User: I have an antibody Fv designed against the energy transducer TonB from Commensalibacter intestini, possibly just one domain of that protein.

The target sequence is: MRIERLILSQDGLILSLGGRPLNGISIEYPKAMIQAGKEGEVSLSCDIEETGVTSHCHITQSSGEKSFDAESLQYVRQAHYKPRLNHGVVEKEYARQYLFKFQKEQ

The starting design is: VH: EVQLVESGAEVVKPGASVKMSCKASGYTFTYYYMHWIKQTPGQGLEWIGAILPYNGDTSYTQKFKVKATLTSDKSSSTAYMQLSSLTSEDSAVYFCARGGGNLQTPFKYWGQGTSVTVSS VL: DIVMTQSPASLTVSLGQRATISCRASKSVILDGFSEVHWYQQRPGQPPKLLIYLAEFLQSGVPARFNGSGSGTDFTLNIHPVEEEDAATYYCQHVLELPLTFGSGTKLEIK

Modelled complex:
């Protein structure tokens, strides 16, 4: 099981133990959550197909705020990752774990 | 800035084929699904299908599987749709739209549409 | 195929009032607690524009007078207060499974 972590500033930031998406996408701190002064964590899981696209993405632990959950889900759905290699052969990666942390920047 | 620029309007005869283009800029073309949508007079929208330029994988709505062929050219960042055996029912505006890395992502960027008129 | 049924087909609303547009899916479109429905606005002569994703979340740059709600099979787009620039056709779309399908559209006119 691989855990991907995200520590966000006011504009959002993803920290990935398995690498960043190839397509250079970014995540944003939802405006409603900035205005409410809220922080949160979202855990989710996706498969990574042999093409590098995500599939079967779902929330495994909600932040308690649907705005954080929705932003995290839309991020992984847009992402294109480097396909997993097993001794040089491309293969599907099952249930990659993600942790998104929405928190104010120090 | 992300832009999708579609090819110009087509007036064609029944039975012919037409191939339209959607040139993408402002993002990495190969990593995002390109969708094609038909809009008939009276403003109905129908999803035709999508292509992932990375590997050429396509998905189609069943009624369009024979009618439409989706291709792409990575070197020119251009997606193509060919419509075959045209009839008056194919007269429509055709949009390209960029999704995301998977098929469930909403269509945030749209081309301006290609008008196809099939006339006898 | 999932059928998305919109109502009404058209409506006319006075400036500053509320417009309410309904969309019904032929089966539940919930996946992991989110409704897999998006809303688009199409002004005359323009391509569609994304307004709402996952039934209720505003796309960046969309004014707060737009509000999406509903879950499962029944969805609503509300516009309040209606402004002149809101004259357009509105479409719902599901993305639960292939094929992706749109509602038939609702034309909003401002009087």
């Amino acid at each position: 099981m691989r855990i991907e972590r995200l520590i966000l500033s006011q504009d959002g930031l993803i920290l990935s133990l398995g690498g960043r998406p190839l397509n250079g996408i970014s995540i944003e701190y939802p405006k409603a959550m900035i205005q409410a002064g809220k922080e949160g964590e979202v855990s989710l899981s996706c498969d990574i197909e042999e093409t590098g696209v995500t599939s079967h993405c779902h929330i495994t632990q909600s932040s308690g705020e649907k705005s954080f959950d929705a932003e995290s889900l839309q991020y992984v759905r847009q992402a294109h990752y480097k396909p997993r290699l097993n001794h040089g052969v491309v293969e599907k990666e099952y249930a990659r774990q993600y942790l998104f942390k929405f928190q104010k920047e120090q | 800035e992300v832009q999708l620029v579609e090819s110009g309007a087509e007036v064609v005869k029944p039975g012919a084929s037409v191939k339209m283009s959607c040139k993408a800029s402002g993002y990495t073309f190969t990593y995002y699904y390109m969708h094609w949508i038909k809009q008939t007079p009276g403003q109905g929208l129908e999803w035709i299908g999508a292509i992932l330029p990375y590997n050429g994988d396509t998905s189609y709505t069943q009624k369009f599987k024979v009618k439409a062929t989706l291709t792409s050219d990575k070197s020119s960042s251009t997606a193509y749709m060919q419509l075959s055996s045209l009839t008056s029912e194919d007269s429509a505006v055709y949009f390209c739209a960029r999704g995301g890395g998977n098929l469930q992502t909403p269509f945030k960027y749209w081309g301006q549409g290609t008008s196809v008129t099939v006339s006898s | 195929d999932i059928v998305m049924t919109q109502s009404p087909a058209s409506l006319t609303v006075s400036l500053g009032q509320r417009a309410t547009i309904s969309c019904r899916a032929s089966k539940s479109v919930i996946l992991d607690g989110f409704s897999e429905v998006h809303w688009y606005q199409q002004r005359p002569g323009q391509p569609p524009k994304l307004l709402i994703y996952l039934a209720e979340f505003l796309q960046s740059g969309v004014p707060a007078r737009f509000n999406g709600s509903g879950s499962g099979t029944d969805f609503t787009l509300n516009i309040h207060p209606v402004e002149e620039e809101d004259a357009a056709t509105y479409y719902c779309q599901h993305v639960l499974e292939l094929p992706l399908t749109f509602g038939s559209g609702t034309k909003l006119e401002i009087k």

How does it sit?

Reply: Every structure and effect I describe comes from a structural model and remains an unverified prediction. Numbering runs sequentially along each chain. Binder residues carry HC or LC, for heavy or light chain, and unprefixed residues are the target's.

The light chain covers a helical stretch of the target. LC Phe34, LC Leu54 and LC Phe57 gather around Ala70, while LC Glu56 forms a salt bridge with Lys66 and LC Glu36 with Arg77. CDR-H3 makes backbone hydrogen bonds to Arg77 and Gln78. CDR-H1 lies against Leu22, Asn23, Ile25 and His80, and CDR-H2 meets Thr51, Val53 and His80.

User: Assume HC Asp57Lys is introduced in the first round. Is binding predicted to drop?

Reply: Yes, it's predicted to drop. This CDR-H2 aspartate only grazes Thr51, and with lysine the model finds no reliable pose. The charge reversal may matter, but so faint a contact doesn't explain the loss.

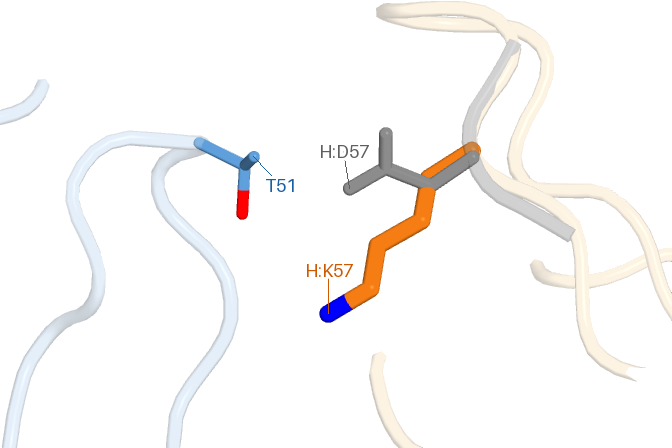
HC Asp57Lys near target Thr51, with the old side chain in gray, the new one in orange and target residues in blue. Dashes in these pictures mark polar contacts in a single prediction; the description keeps to bonds found in a majority of the models.

User: Does HC Asn102Phe help or hurt?

Reply: It hurts badly, by prediction. This CDR-H3 asparagine rests against Arg77, and their backbones share a hydrogen bond. The phenylalanine variant has no dependable placement, perhaps because a large nonpolar ring suits this close, polar approach poorly.

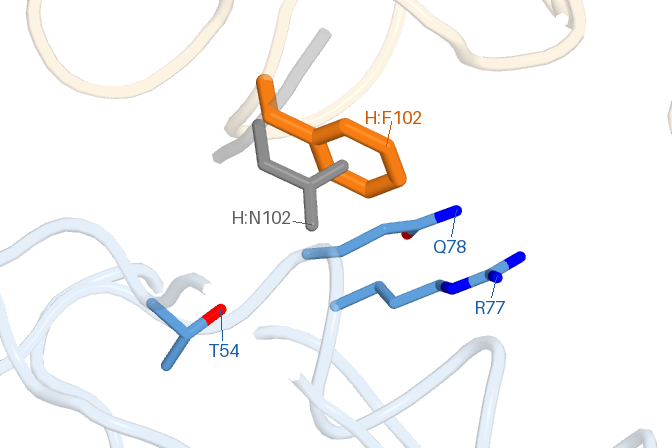
HC Asn102Phe with target Thr54, Arg77 and Gln78.

User: Is HC Leu52Tyr a gain or a loss, in your view?

Reply: Seemingly a wash for predicted binding. The leucine, in CDR-H2, leans on Val53 in a target strand. Tyrosine keeps that contact and reaches His80, packing against it and hydrogen bonding to it. The additions bring no clear advantage, so the parent sequence keeps leucine.

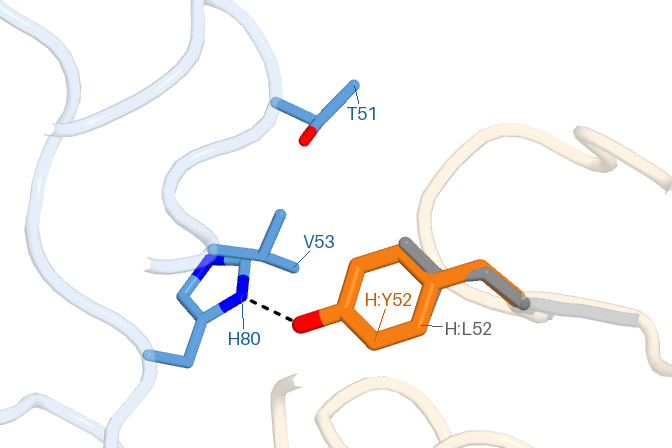
HC Leu52Tyr with target Thr51, Val53 and His80.

User: Summarise the binding consequence of LC Leu54Val.

Reply: Sharply reduced binding, as modelled. From CDR-L2, the leucine touches Ala70 and Gln74, a helical turn apart. With valine, no trustworthy pose emerges. Valine is shorter and branches next to the backbone, so it may fail to reach across that surface.

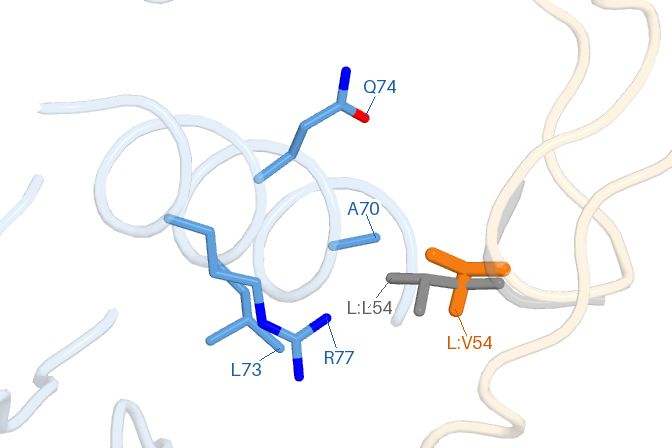
LC Leu54Val with target Ala70, Leu73, Gln74 and Arg77.

User: Any binding benefit from LC Leu54Thr?

Reply: None. It's a large predicted liability, and the complex again becomes uncertain. Threonine has roughly valine's shape, with a hydroxyl replacing a methyl. Since both fare badly, length or branching probably matters more than polarity for meeting Ala70 and Gln74.

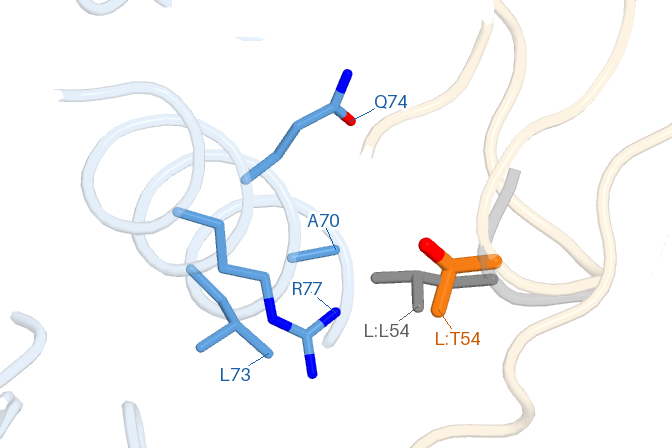
LC Leu54Thr with target Ala70, Leu73, Gln74 and Arg77.

User: Suppose HC Asn102Asp goes in. Is binding expected to fall?

Reply: Yes, it's expected to fall, though less than with phenylalanine. Aspartate preserves asparagine's size, and a negative charge beside Arg77 looks attractive, yet the model can't place this variant with confidence. The neutral amide, which can donate hydrogen bonds as well as accept them, may be what this spot needs.

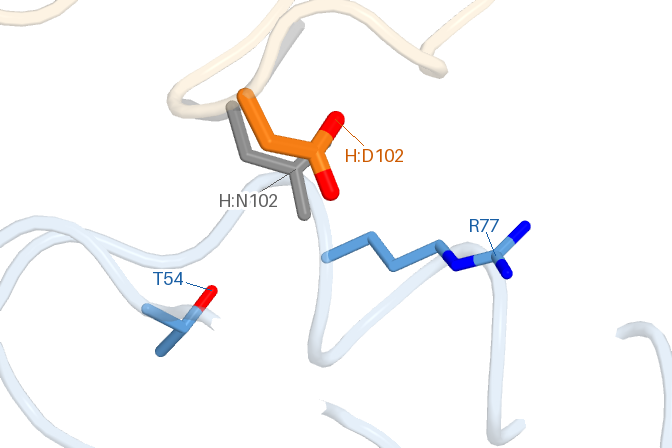
HC Asn102Asp with target Thr54 and Arg77.

User: Would LC Leu31Ile help or hurt?

Reply: It's predicted to help. The leucine, in CDR-L1, only brushes Arg77, and isoleucine makes no lasting target contact, so direct contacts don't explain the gain. An effect on the loop's shape is conceivable. The mutation joins the parent sequence.

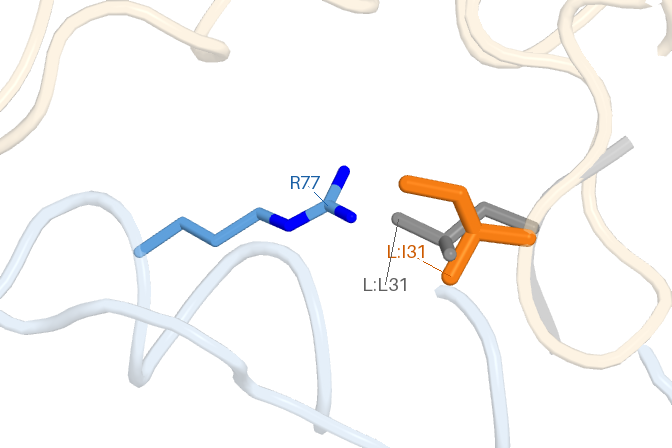
LC Leu31Ile near target Arg77.

User: On this new parent sequence, is HC Leu52Tyr a gain or a loss?

Reply: Seemingly a loss in predicted binding this time. Here leucine just skims Thr51, Val53 and His80, while tyrosine again packs against Val53 and His80 and hydrogen bonds to the latter. However, HC Asn102 loses a hydrogen bond that it makes to Thr54 in this parent, and HC Gln104 and HC Thr105 come off Arg77. The local gain appears to cost CDR-H3 some of its hold, so leucine stays.

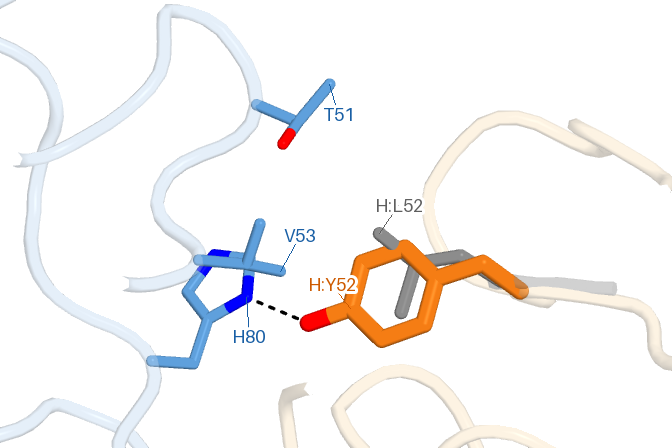
HC Leu52Tyr in the LC Leu31Ile background, with target Thr51, Val53 and His80.

User: What is the binding consequence of LC Leu54Met?

Reply: Essentially unaltered binding, in the model. Leucine's contact in this parent is with Gln74. Methionine settles on Ala70 instead, and HC Gln104 loses touch with Arg77. Tolerance of a long, flexible side chain supports the idea that valine and threonine are too short or branch too early. Leucine is retained.

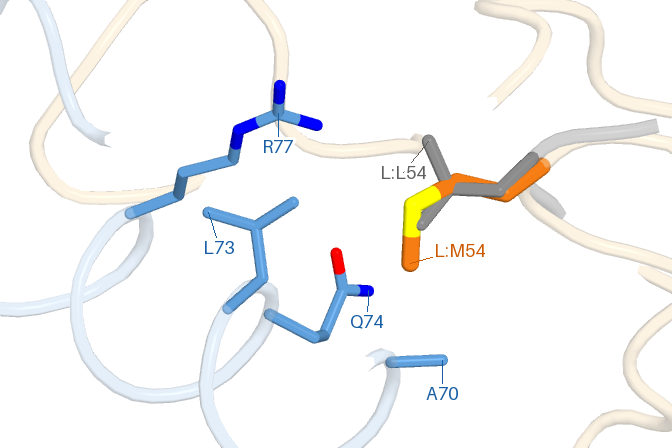
LC Leu54Met with target Ala70, Leu73, Gln74 and Arg77.

User: Is there any benefit from HC Asn102Ile?

Reply: No, it's a severe predicted liability. Besides its contacts with Arg77, the asparagine now hydrogen bonds to Thr54, including its backbone. Isoleucine's side chain can't make such bonds, and no convincing pose is found. Together with phenylalanine and aspartate, this suggests a need for a compact, uncharged, polar side chain.

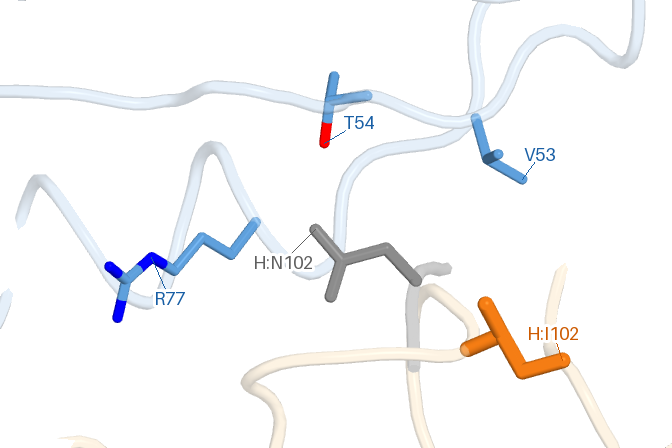
HC Asn102Ile with target Val53, Thr54 and Arg77.

User: Assume LC Glu36Trp is introduced. Is binding predicted to drop?

Reply: Yes, it's predicted to drop steeply. The glutamate, in CDR-L1, forms the salt bridge with Arg77. Tryptophan removes the charge and adds bulk beside the helix, and the binder's position becomes unreliable. Either change could be responsible.

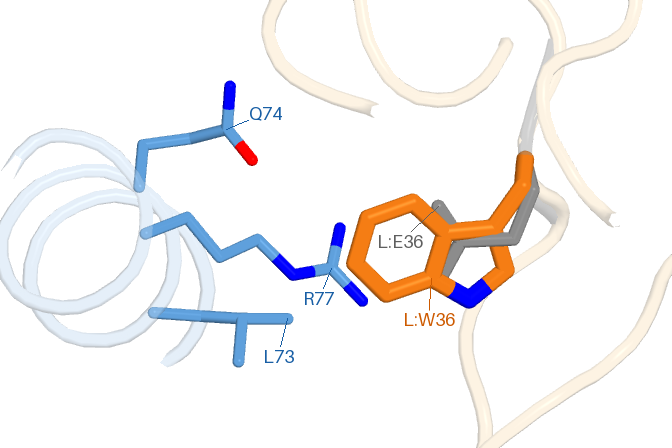
LC Glu36Trp laid onto the parent sequence's pose, with target Leu73, Gln74 and Arg77.

User: Does HC Gly100Ala help or hurt?

Reply: It's computed to hurt a great deal. This CDR-H3 glycine hardly touches Arg77 and Gln78, yet adding a methyl leaves no credible pose. There may be no room for a side chain, or the loop may need a backbone shape that only glycine adopts easily.

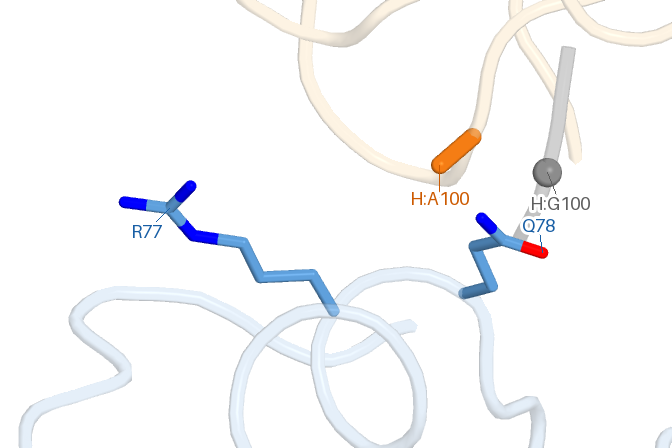
HC Gly100Ala with target Arg77 and Gln78.

User: Would you call HC Gly100Gln a gain or a loss?

Reply: Seemingly a heavy loss, going by the prediction. Glutamine could in principle hydrogen bond where glycine merely passes Arg77 and Gln78, but the model again settles on no arrangement. With small nonpolar and longer polar replacements both faring badly, having any side chain is probably the trouble.

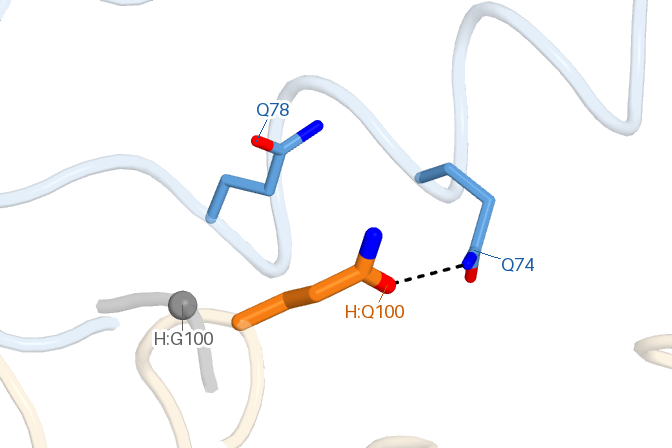
HC Gly100Gln with target Gln74 and Gln78.

User: Summarise what LC Phe34Leu does to binding.

Reply: Enhanced binding is predicted. The CDR-L1 phenylalanine lies against Lys66, Asp69, Ala70 and Leu73, and leucine keeps all but Leu73. Nearby, LC Asp32 gains packing against Ile59 and a hydrogen bond to its backbone, while HC Leu52 settles against Thr51. In exchange, HC Tyr32 loses its contact with Ile25 and a hydrogen bond to the Asn23 backbone. The smaller side chain may let CDR-L1 sit closer to the strand carrying Ile59. This mutation is carried forward.

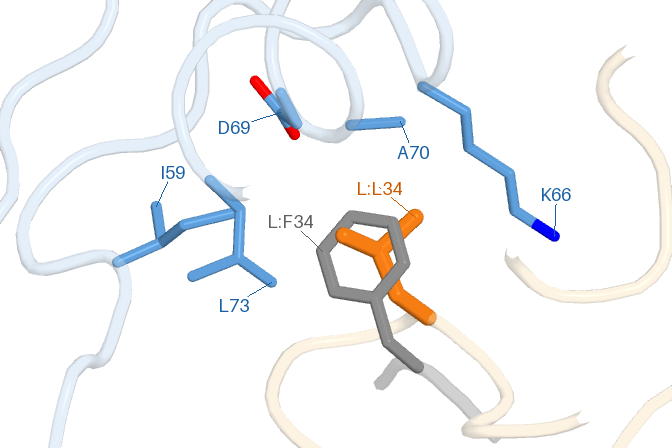
LC Phe34Leu with target Ile59, Lys66, Asp69, Ala70 and Leu73.

User: Any binding benefit from LC Phe57Ser?

Reply: None. It's a predicted liability. This CDR-L2 ring covers Lys66, Ser67 and Ala70, whereas serine scarcely reaches Ala70. LC Leu54 also leaves Gln74, and HC Thr105 stops packing against Arg77. New hydrogen bonds run from HC Tyr32 to the Asn23 backbone and from HC Thr105 to the Arg77 backbone, and HC Pro106 meets Gln74. These apparently can't replace the lost packing, so phenylalanine stays.

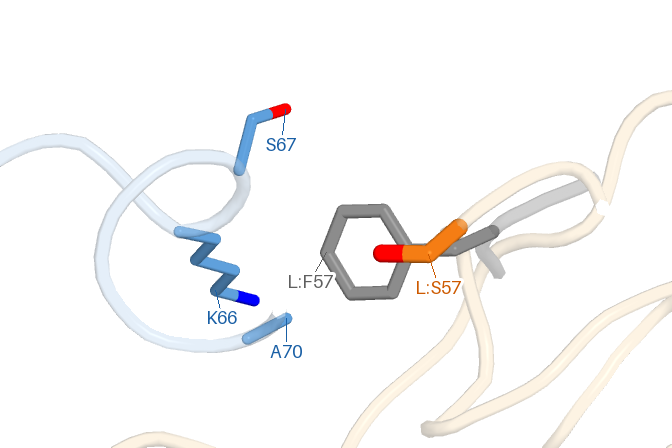
LC Phe57Ser with target Lys66, Ser67 and Ala70.

User: If HC Tyr54Ile is introduced, is binding predicted to drop?

Reply: No, it's predicted to rise. The CDR-H2 tyrosine packs against Thr51 and His80, and isoleucine keeps only Thr51. A compact hydrophobic side chain may fit this edge more comfortably, though the contacts alone don't account for the improvement. The mutation enters the parent sequence.

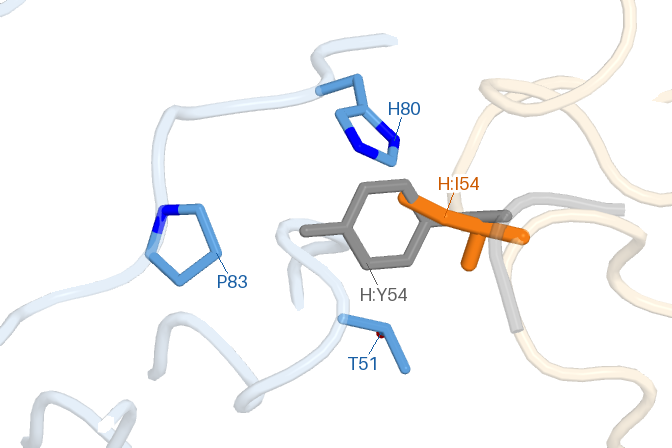
HC Tyr54Ile with target Thr51, His80 and Pro83.

User: Which design comes out best overall?

Reply: The one carrying HC Tyr54Ile + LC Leu31Ile + LC Phe34Leu. It is predicted to bind far better than the start, with moderate confidence in the modelled interface.

Its sequence is: VH: EVQLVESGAEVVKPGASVKMSCKASGYTFTYYYMHWIKQTPGQGLEWIGAILPINGDTSYTQKFKVKATLTSDKSSSTAYMQLSSLTSEDSAVYFCARGGGNLQTPFKYWGQGTSVTVSS VL: DIVMTQSPASLTVSLGQRATISCRASKSVIIDGLSEVHWYQQRPGQPPKLLIYLAEFLQSGVPARFNGSGSGTDFTLNIHPVEEEDAATYYCQHVLELPLTFGSGTKLEIK

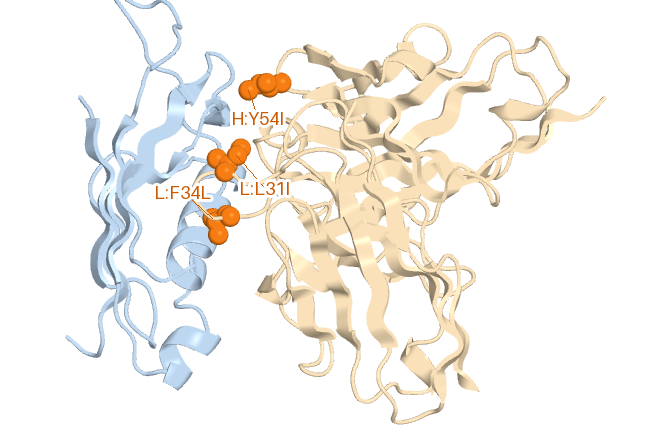
The whole final complex, with the target in pale blue, the binder in pale orange and the side chains that differ from the start as orange spheres.

User: So what does this target want from a binder?

Reply: The predictions favor a close, polar fit around Arg77: glutamate at LC 36 for the salt bridge, glycine at HC 100, and asparagine at HC 102, which also reaches Thr54. HC Gln104 and HC Thr105 pack alongside.

Across the surface from Lys66 to Gln74, they favor hydrophobic side chains of particular sizes: leucine at LC 34, leucine or methionine at LC 54, and phenylalanine at LC 57. Near Thr51 and Val53, the aliphatic HC Leu52 and HC Ile54 are preferred, and isoleucine is favored at LC 31 despite lacking a steady contact. HC Tyr31 and HC Tyr32 near Asn23, LC Asp32 at Ile59 and LC Glu56 at Lys66 also contribute contacts, though no round tests them.

The predictions argue against side chains at HC 100, hydrophobic or acidic replacements at HC 102, short branched residues at LC 54, tryptophan at LC 36, serine at LC 57 and lysine at HC 57. They also discourage adding contacts at the edge when that loosens the hold on Arg77.